# Mutating a helical minibinder against a bacterial ATPase

The site on this bacterial ATPase poses a problem of mixed chemistry: aliphatic and aromatic side chains from its helices and strands lie alongside several arginines. A binder has to cover the nonpolar surface while accommodating those charges. The starting design, a 71-residue minibinder, approaches it mainly with its third helix. All structures and binding outcomes here are computed predictions, not measurements.

Target sequence: MSHVVAVMEREAGLGYRLAGVELREASTAEEMGRKVEALSADPGVRLVLLDEDMFRGLPAALQRKLEESRMPVFLPVPALPLRTGAVRPEEYIARLIRRAVGYQIRIRR

Starting binder sequence: MSKAEELVFEAIREIVEKGNIDGSIEYAEEALKEIEKEEMDDEKIGNLALIVALLAGFKYLKHLEEEEENQ

Each mutant is made from the current lead, initially the starting design, and compared with it. Mutations always refer to binder residues.

## L32I+E43Q+A56N

Binder Leu32 touches target Met1, Glu43 forms a salt bridge with target Arg108, and Ala56 sits against target Gly15 and Tyr16. The mutant is a much poorer predicted binder and cannot be placed reliably on the target. Asparagine may crowd the space around alanine's methyl group, but the other mutations could also be responsible.

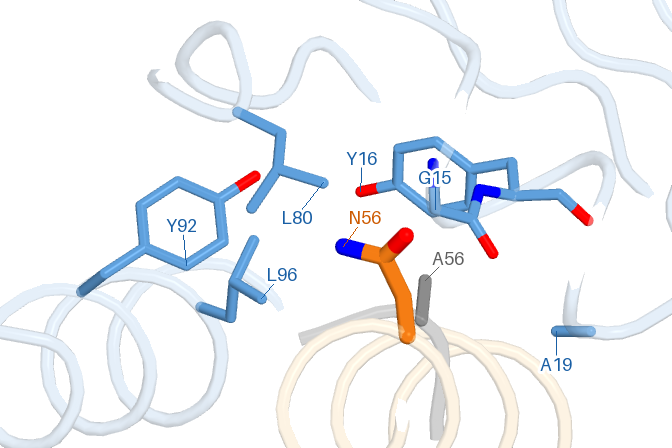
A56N (old side chain gray, new orange) is shown with target residues in blue, including Gly15, Tyr16 and Ala19. Only one of the repeated predictions is pictured each time, with dashes for its possible hydrogen bonds; a bond that most other predictions lack is treated as absent in the text.

## E36L+V52Y+A56S

Binder Glu36 grazes target Met1 and His3, Val52 contacts target Met1 and Tyr16, and Ala56 meets target Gly15 and Tyr16. These mutations are expected to hurt badly. Tyr52 reaches target Val4, Val21, Leu47 and Leu49, Ser56 hydrogen-bonds to the target Tyr16 backbone, and Leu36 finds no stable partner. The binder moves and loses its salt bridge to target Arg108, possibly to make room for the ring.

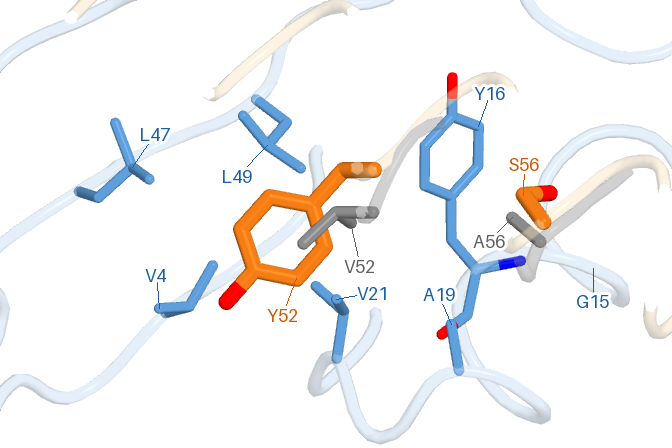
V52Y and A56S are shown with target Val4, Tyr16, Val21, Leu47 and Leu49.

## L32F+K59R

Binder Leu32 touches target Met1, while Lys59 lies along target Leu18 and hydrogen-bonds to its backbone. Predicted binding is much poorer. Both replacements keep their packing partners, but Arg59 lacks the hydrogen bond. Its flat guanidinium group may not suit a geometry that lysine's amine satisfies.

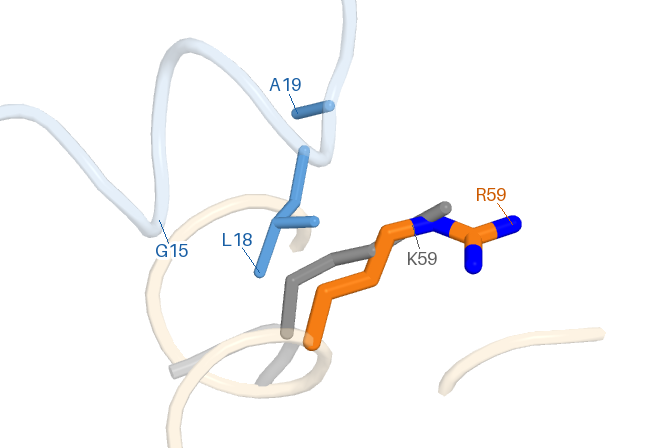
K59R is shown with target Gly15, Leu18 and Ala19.

## K59S+L61I

Binder Lys59 bonds to the backbone of target Leu18, and Leu61 contacts target Ile93. The pair is expected to hurt greatly, and no dependable complex emerges. Serine is probably too short to replace lysine's bond, and β-branched isoleucine may fit the helix less well than leucine.

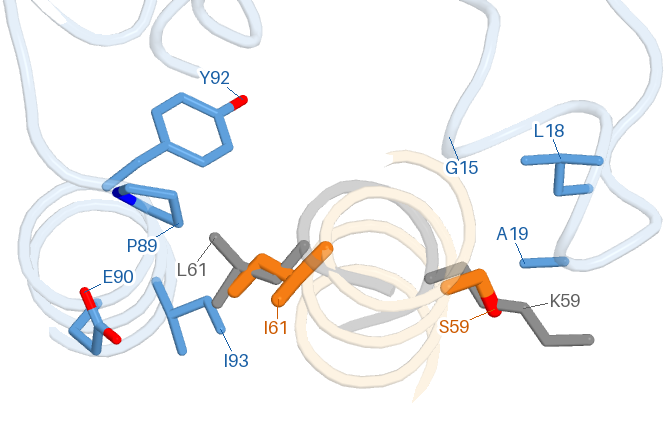
K59S and L61I are shown with target Leu18, Pro89, Tyr92 and Ile93.

## E36D+F58Y

Binder Glu36 skims target Met1 and His3, and Phe58 rests against target Ile93. This mutant is a poorer predicted binder. Asp36 has no lasting contact, and Tyr58 only brushes target Ile93. Some packing is gained elsewhere, but binder Lys59 loses its hydrogen bond. A hydroxyl may be awkward beside this nonpolar patch.

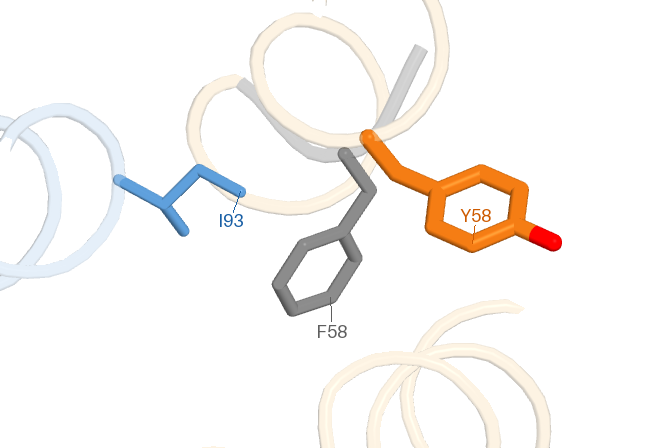
F58Y is shown with target Ile93.

## E36Y+E43V+V52F

Binder Glu36 lies at the fringe near target Met1 and His3, Glu43 pairs with target Arg108, and Val52 touches target Met1 and Tyr16. The combination is expected to hurt. Tyr36 gains target His3, but Val43 cannot form the salt bridge. Phe52 switches to target Val4 and Val21 while binder Leu48 loses Val4, suggesting that the ring displaces existing packing.

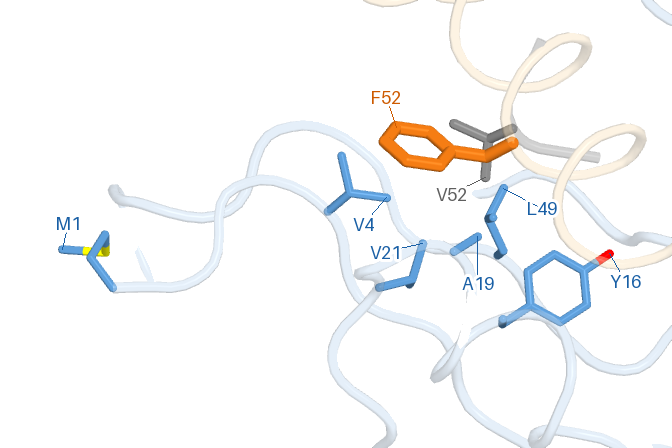
V52F is shown with target Met1, Val4, Tyr16 and Val21.

## E43W+G46R+A56S

Binder Glu43 pairs with target Arg108, Gly46 lightly touches target Gln104 and Ile107, and Ala56 faces target Gly15 and Tyr16. The result is a poorer predicted binder. Ser56 hydrogen-bonds to the backbones of both its partners, but Trp43 makes no consistent contact and Arg46 only grazes target Gln104. The new bonds may not repay the lost salt bridge and the cost of desolvating a hydroxyl.

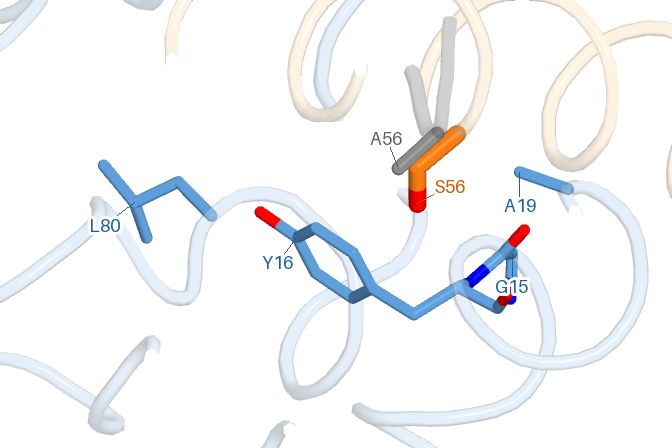
A56S is shown with target Gly15, Tyr16, Ala19 and Leu80.

## M40R+A49V

Binder Met40 lies against target Arg46, and Ala49 against target Leu47. A much poorer predicted binder results. Val49 adds target Ala100, but Arg40 disengages and the salt bridges to target Arg70 and Arg108 disappear. Repulsion between arginines could contribute, as could valine's extra bulk.

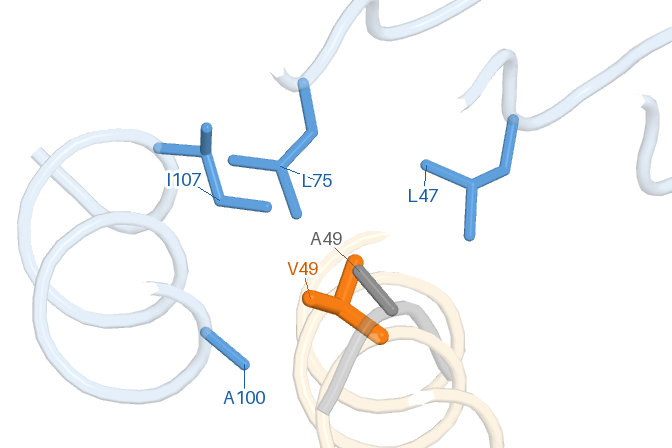
A49V is shown with target Leu47, Leu75, Ala100 and Ile107.

## L48D+Y60F

Binder Leu48 covers target Val4 and Leu47, and Tyr60 touches target Pro81. These changes are expected to hurt severely. Phe60 adds target Gly15 and Leu80, whereas Asp48 trades its nonpolar contacts for a hydrogen bond to target His3. A carboxylate is probably a costly substitute for leucine beside these strand residues.

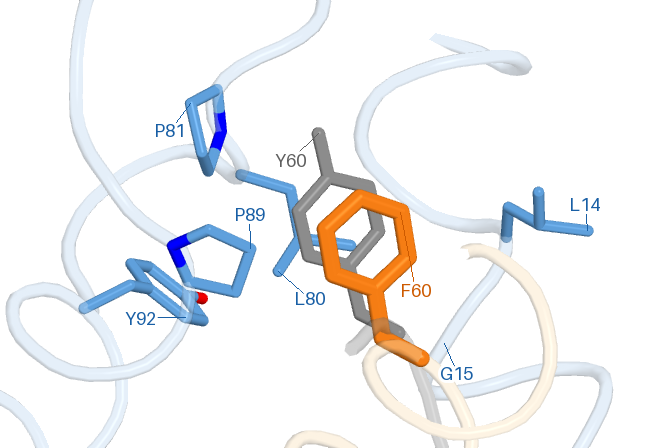
Y60F is shown with target Leu14, Gly15, Leu80 and Pro81.

## I45K+L50F

Binder Ile45 contacts target Arg46, Leu47 and Val73, while Leu50 contacts target Ala100. The mutant is a far poorer predicted binder. Phe50 extends to target Val101 and Gln104. Lys45 bonds to the target Arg70 backbone but retains only Val73 among its former partners, and the salt bridge to target Arg108 is lost. Exchanging hydrophobic bulk for positive charge near arginines is a plausible cause.

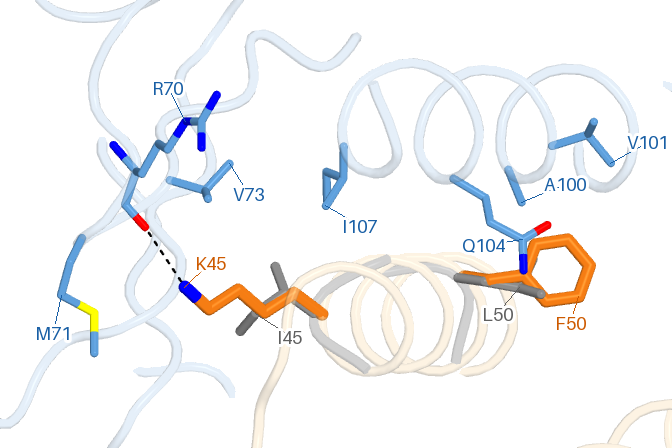
I45K and L50F are shown with target Arg70, Val73, Ala100, Val101 and Gln104.

## L32W+N47Y+A56Y

Binder Leu32 touches target Met1, Asn47 hydrogen-bonds to target Gln104, and Ala56 fits against target Gly15 and Tyr16. Together the substitutions are expected to hurt greatly, leaving the binder's placement uncertain. Tyr56 may be too large for such a close approach to the target helix, although nothing isolates its effect.

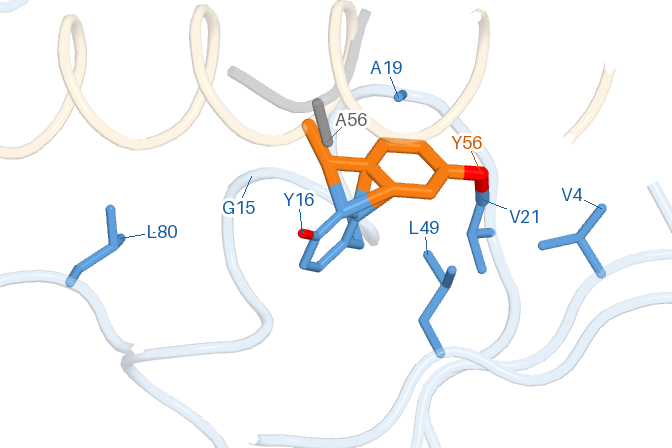
A56Y is shown with target Gly15, Tyr16, Ala19 and Leu80.

## D42R+L55V+H63F

Binder Asp42 forms a salt bridge with target Arg70, Leu55 contacts target Ala19, and His63 contacts target Leu14. Predicted binding is far poorer, with no trustworthy docking arrangement to inspect. The charge reversal could turn attraction to target Arg70 into repulsion, and valine has less reach than leucine.

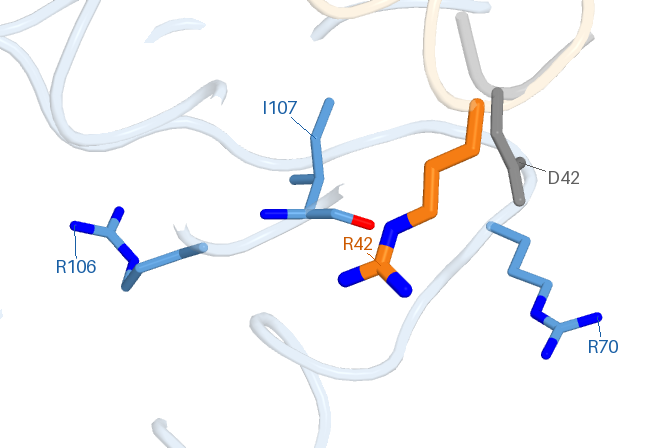
D42R is shown with target Arg70, Arg106 and Ile107.

## L48N+L50I

Binder Leu48 contacts target Val4 and Leu47, and Leu50 meets target Ala100. The pair is expected to hurt. Ile50 preserves its contact, but Asn48 keeps only a glancing touch on target Leu47. As with aspartate, a polar side chain at binder position 48 seems to leave nonpolar surface poorly covered.

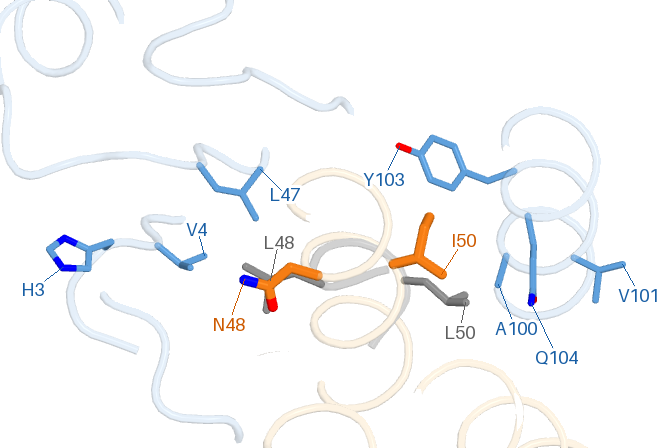
L48N and L50I are shown with target Val4, Leu47 and Ala100.

## E5Q+F58Y

Binder Glu5 forms a salt bridge with target Arg108, and Phe58 touches target Ile93. This is a much poorer predicted binder, and the modelled complex is unreliable. F58Y again accompanies a decline, here a steeper one, so removing the charge may compound a poor fit of the hydroxyl.

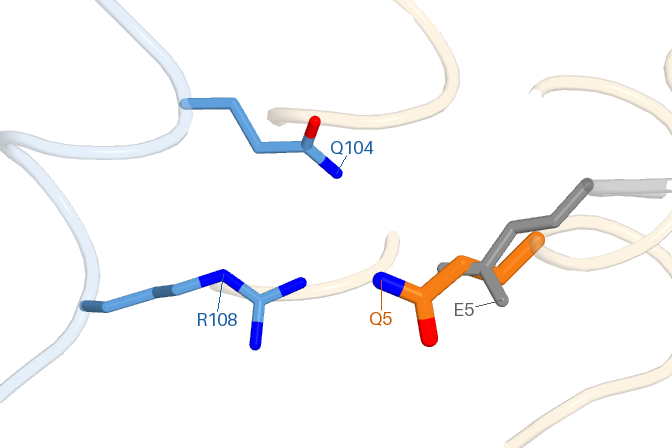
E5Q is shown with target Gln104 and Arg108.

## Y60F+H63V

Binder Tyr60 contacts target Pro81, and His63 contacts target Leu14. The mutations are expected to hurt substantially. Phe60 adds target Leu14 and Leu80, but Val63 scarcely reaches target Leu14 and Leu18. Valine may be too short here, though both mutants carrying Y60F fare badly, so the missing hydroxyl may also matter.

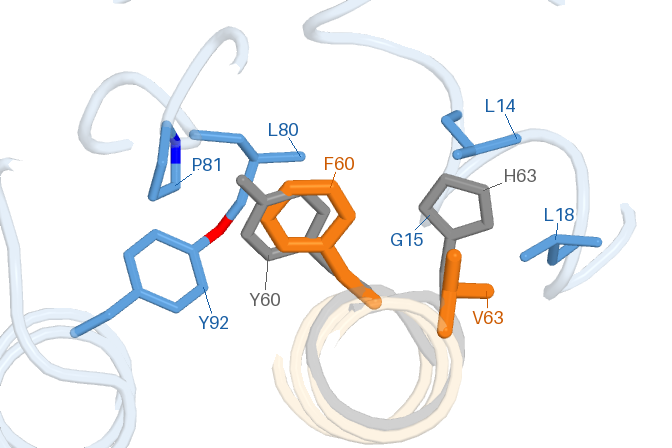
Y60F and H63V are shown with target Leu14, Leu18, Leu80 and Pro81.

## D42Q+N47Y+A53P

Binder Asp42 pairs with target Arg70, Asn47 bonds to target Gln104, and Ala53 lightly touches target Tyr16 and Leu96. The mutant is a better predicted binder and becomes the current lead, carrying all three mutations forward.

Pro53 nestles against target Tyr16, Leu49 and Leu96, with a backbone hydrogen bond to target Tyr92. Gln42 meets target Ile107, Tyr47 has no persistent partner, and binder Leu50 gains target Leu96 and Ile97. The salt bridges to target Arg70 and Arg108 are gone, so they are not indispensable. Better central packing may outweigh both their loss and the strain proline usually puts on a helix.

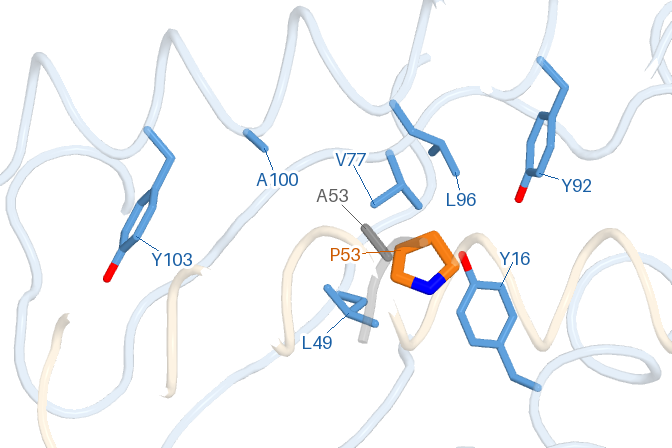
A53P is shown with target Tyr16, Leu49, Tyr92 and Leu96.

## Q42K+I45L+P53A

In the current lead, binder Gln42 touches target Ile107, Ile45 contacts target Arg46, Leu47 and Val73, and Pro53 sits among target Tyr16, Leu49 and Leu96. This set is expected to hurt badly. The binder shifts, Leu45 retains only target Val73, and Ala53 makes only faint contact. Lys42 bonds to the target Glu67 backbone but lies near the like charge of target Arg70. Repulsion and thinner packing probably both contribute.

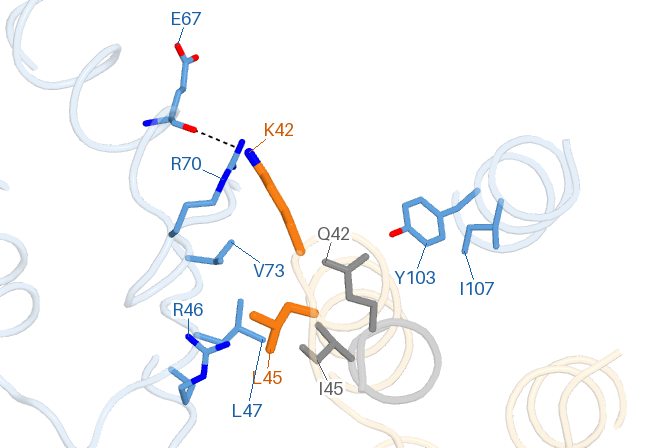
I45L and Q42K are shown with target Arg46, Leu47, Glu67, Arg70 and Val73.

## P53Q+H63Y

Binder Pro53 contacts target Tyr16, Leu49 and Leu96, while His63 touches target Leu14 and Leu18. The pair is expected to help, and both mutations enter the current lead.

Gln53 reaches different partners, target Ala100 and Tyr103, while Tyr63 keeps both leucines. Binder Gln42, Glu43 and Ile45 gain target Arg70, Arg108 and Ile107, respectively, although binder Ile45 and Leu50 each give up some packing. Glutamine may relax the helix while still occupying space, and tyrosine may cover the leucines better. The credit cannot be divided between them.

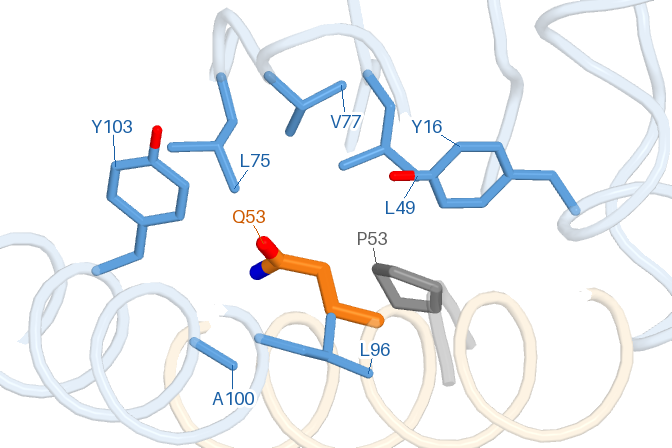
P53Q is shown with target Tyr16, Leu49, Leu96, Ala100 and Tyr103.

## Q53P+G57S+Q71N

Binder Gln53 contacts target Ala100 and Tyr103, Gly57 makes a backbone hydrogen bond to target Tyr92, and Gln71 has no regular partner. The mutant is a poorer predicted binder. Pro53 meets target Leu49, Val77 and Leu96, Ser57 touches target Tyr92 without the bond, and Asn71 stays unengaged. The recently gained contacts with target Arg70, Ile107 and Arg108 vanish. This fits an advantage of glutamine over proline, although crowding by serine could also explain the decline.

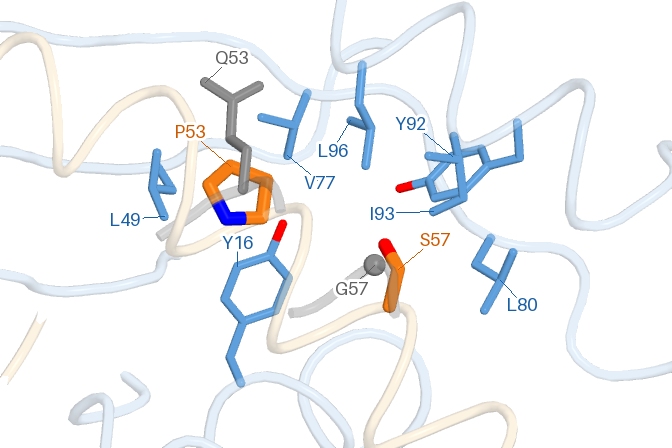
Q53P and G57S are shown with target Leu49, Val77, Tyr92 and Leu96.

## The final design

The best design overall carries D42Q+N47Y+A53Q+H63Y relative to the start. It is a far better predicted binder than the starting design, with a confidently modelled interface.

Final binder sequence: MSKAEELVFEAIREIVEKGNIDGSIEYAEEALKEIEKEEMDQEKIGYLALIVQLLAGFKYLKYLEEEEENQ

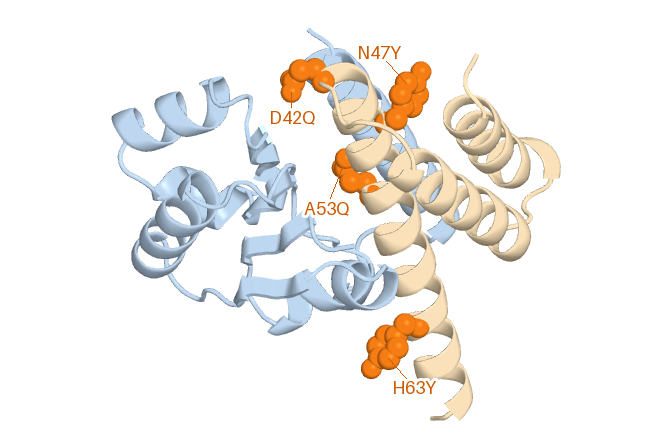
The final complex has the target in pale blue and the binder in pale orange, with side chains that differ from the start as orange spheres.

## What the predictions favor

Because every mutant combines mutations, preferences at single positions remain inferences. The predictions favor a largely nonpolar face on the binder's third helix. Binder Ile45, Leu48, Ala49 and Val52 cover target Val73, Val4, Leu47 and Tyr16. Binder Leu50, Leu54, Phe58 and Leu61 line the target helix that runs from Pro89 to Gln104. Polar replacements at binder positions 45 and 48, aromatic rings at 52 and tyrosine at 58 all occur in poorer predicted binders.

Small residues appear to suit binder positions 49, 56 and 57, where the chains approach closely. Position 53 seems to want more than alanine: proline and glutamine both appear in improved designs, with glutamine in the best. Binder Lys59 supplies a hydrogen bond to the target Leu18 backbone that arginine does not reproduce. Tyrosines at binder positions 60 and 63 cover target Leu14, and Tyr60 also bonds to target Glu11.

Near the target's arginines, the predictions favor neutral glutamine at binder position 42 and glutamate at 43, and disfavor added positive charge at 40, 42 and 45. The starting salt bridges can be given up, and the final design has a different one, from binder Glu67 to target Arg83. Extra local contacts are not enough by themselves, and bulk that disturbs the seating of the helix is best avoided.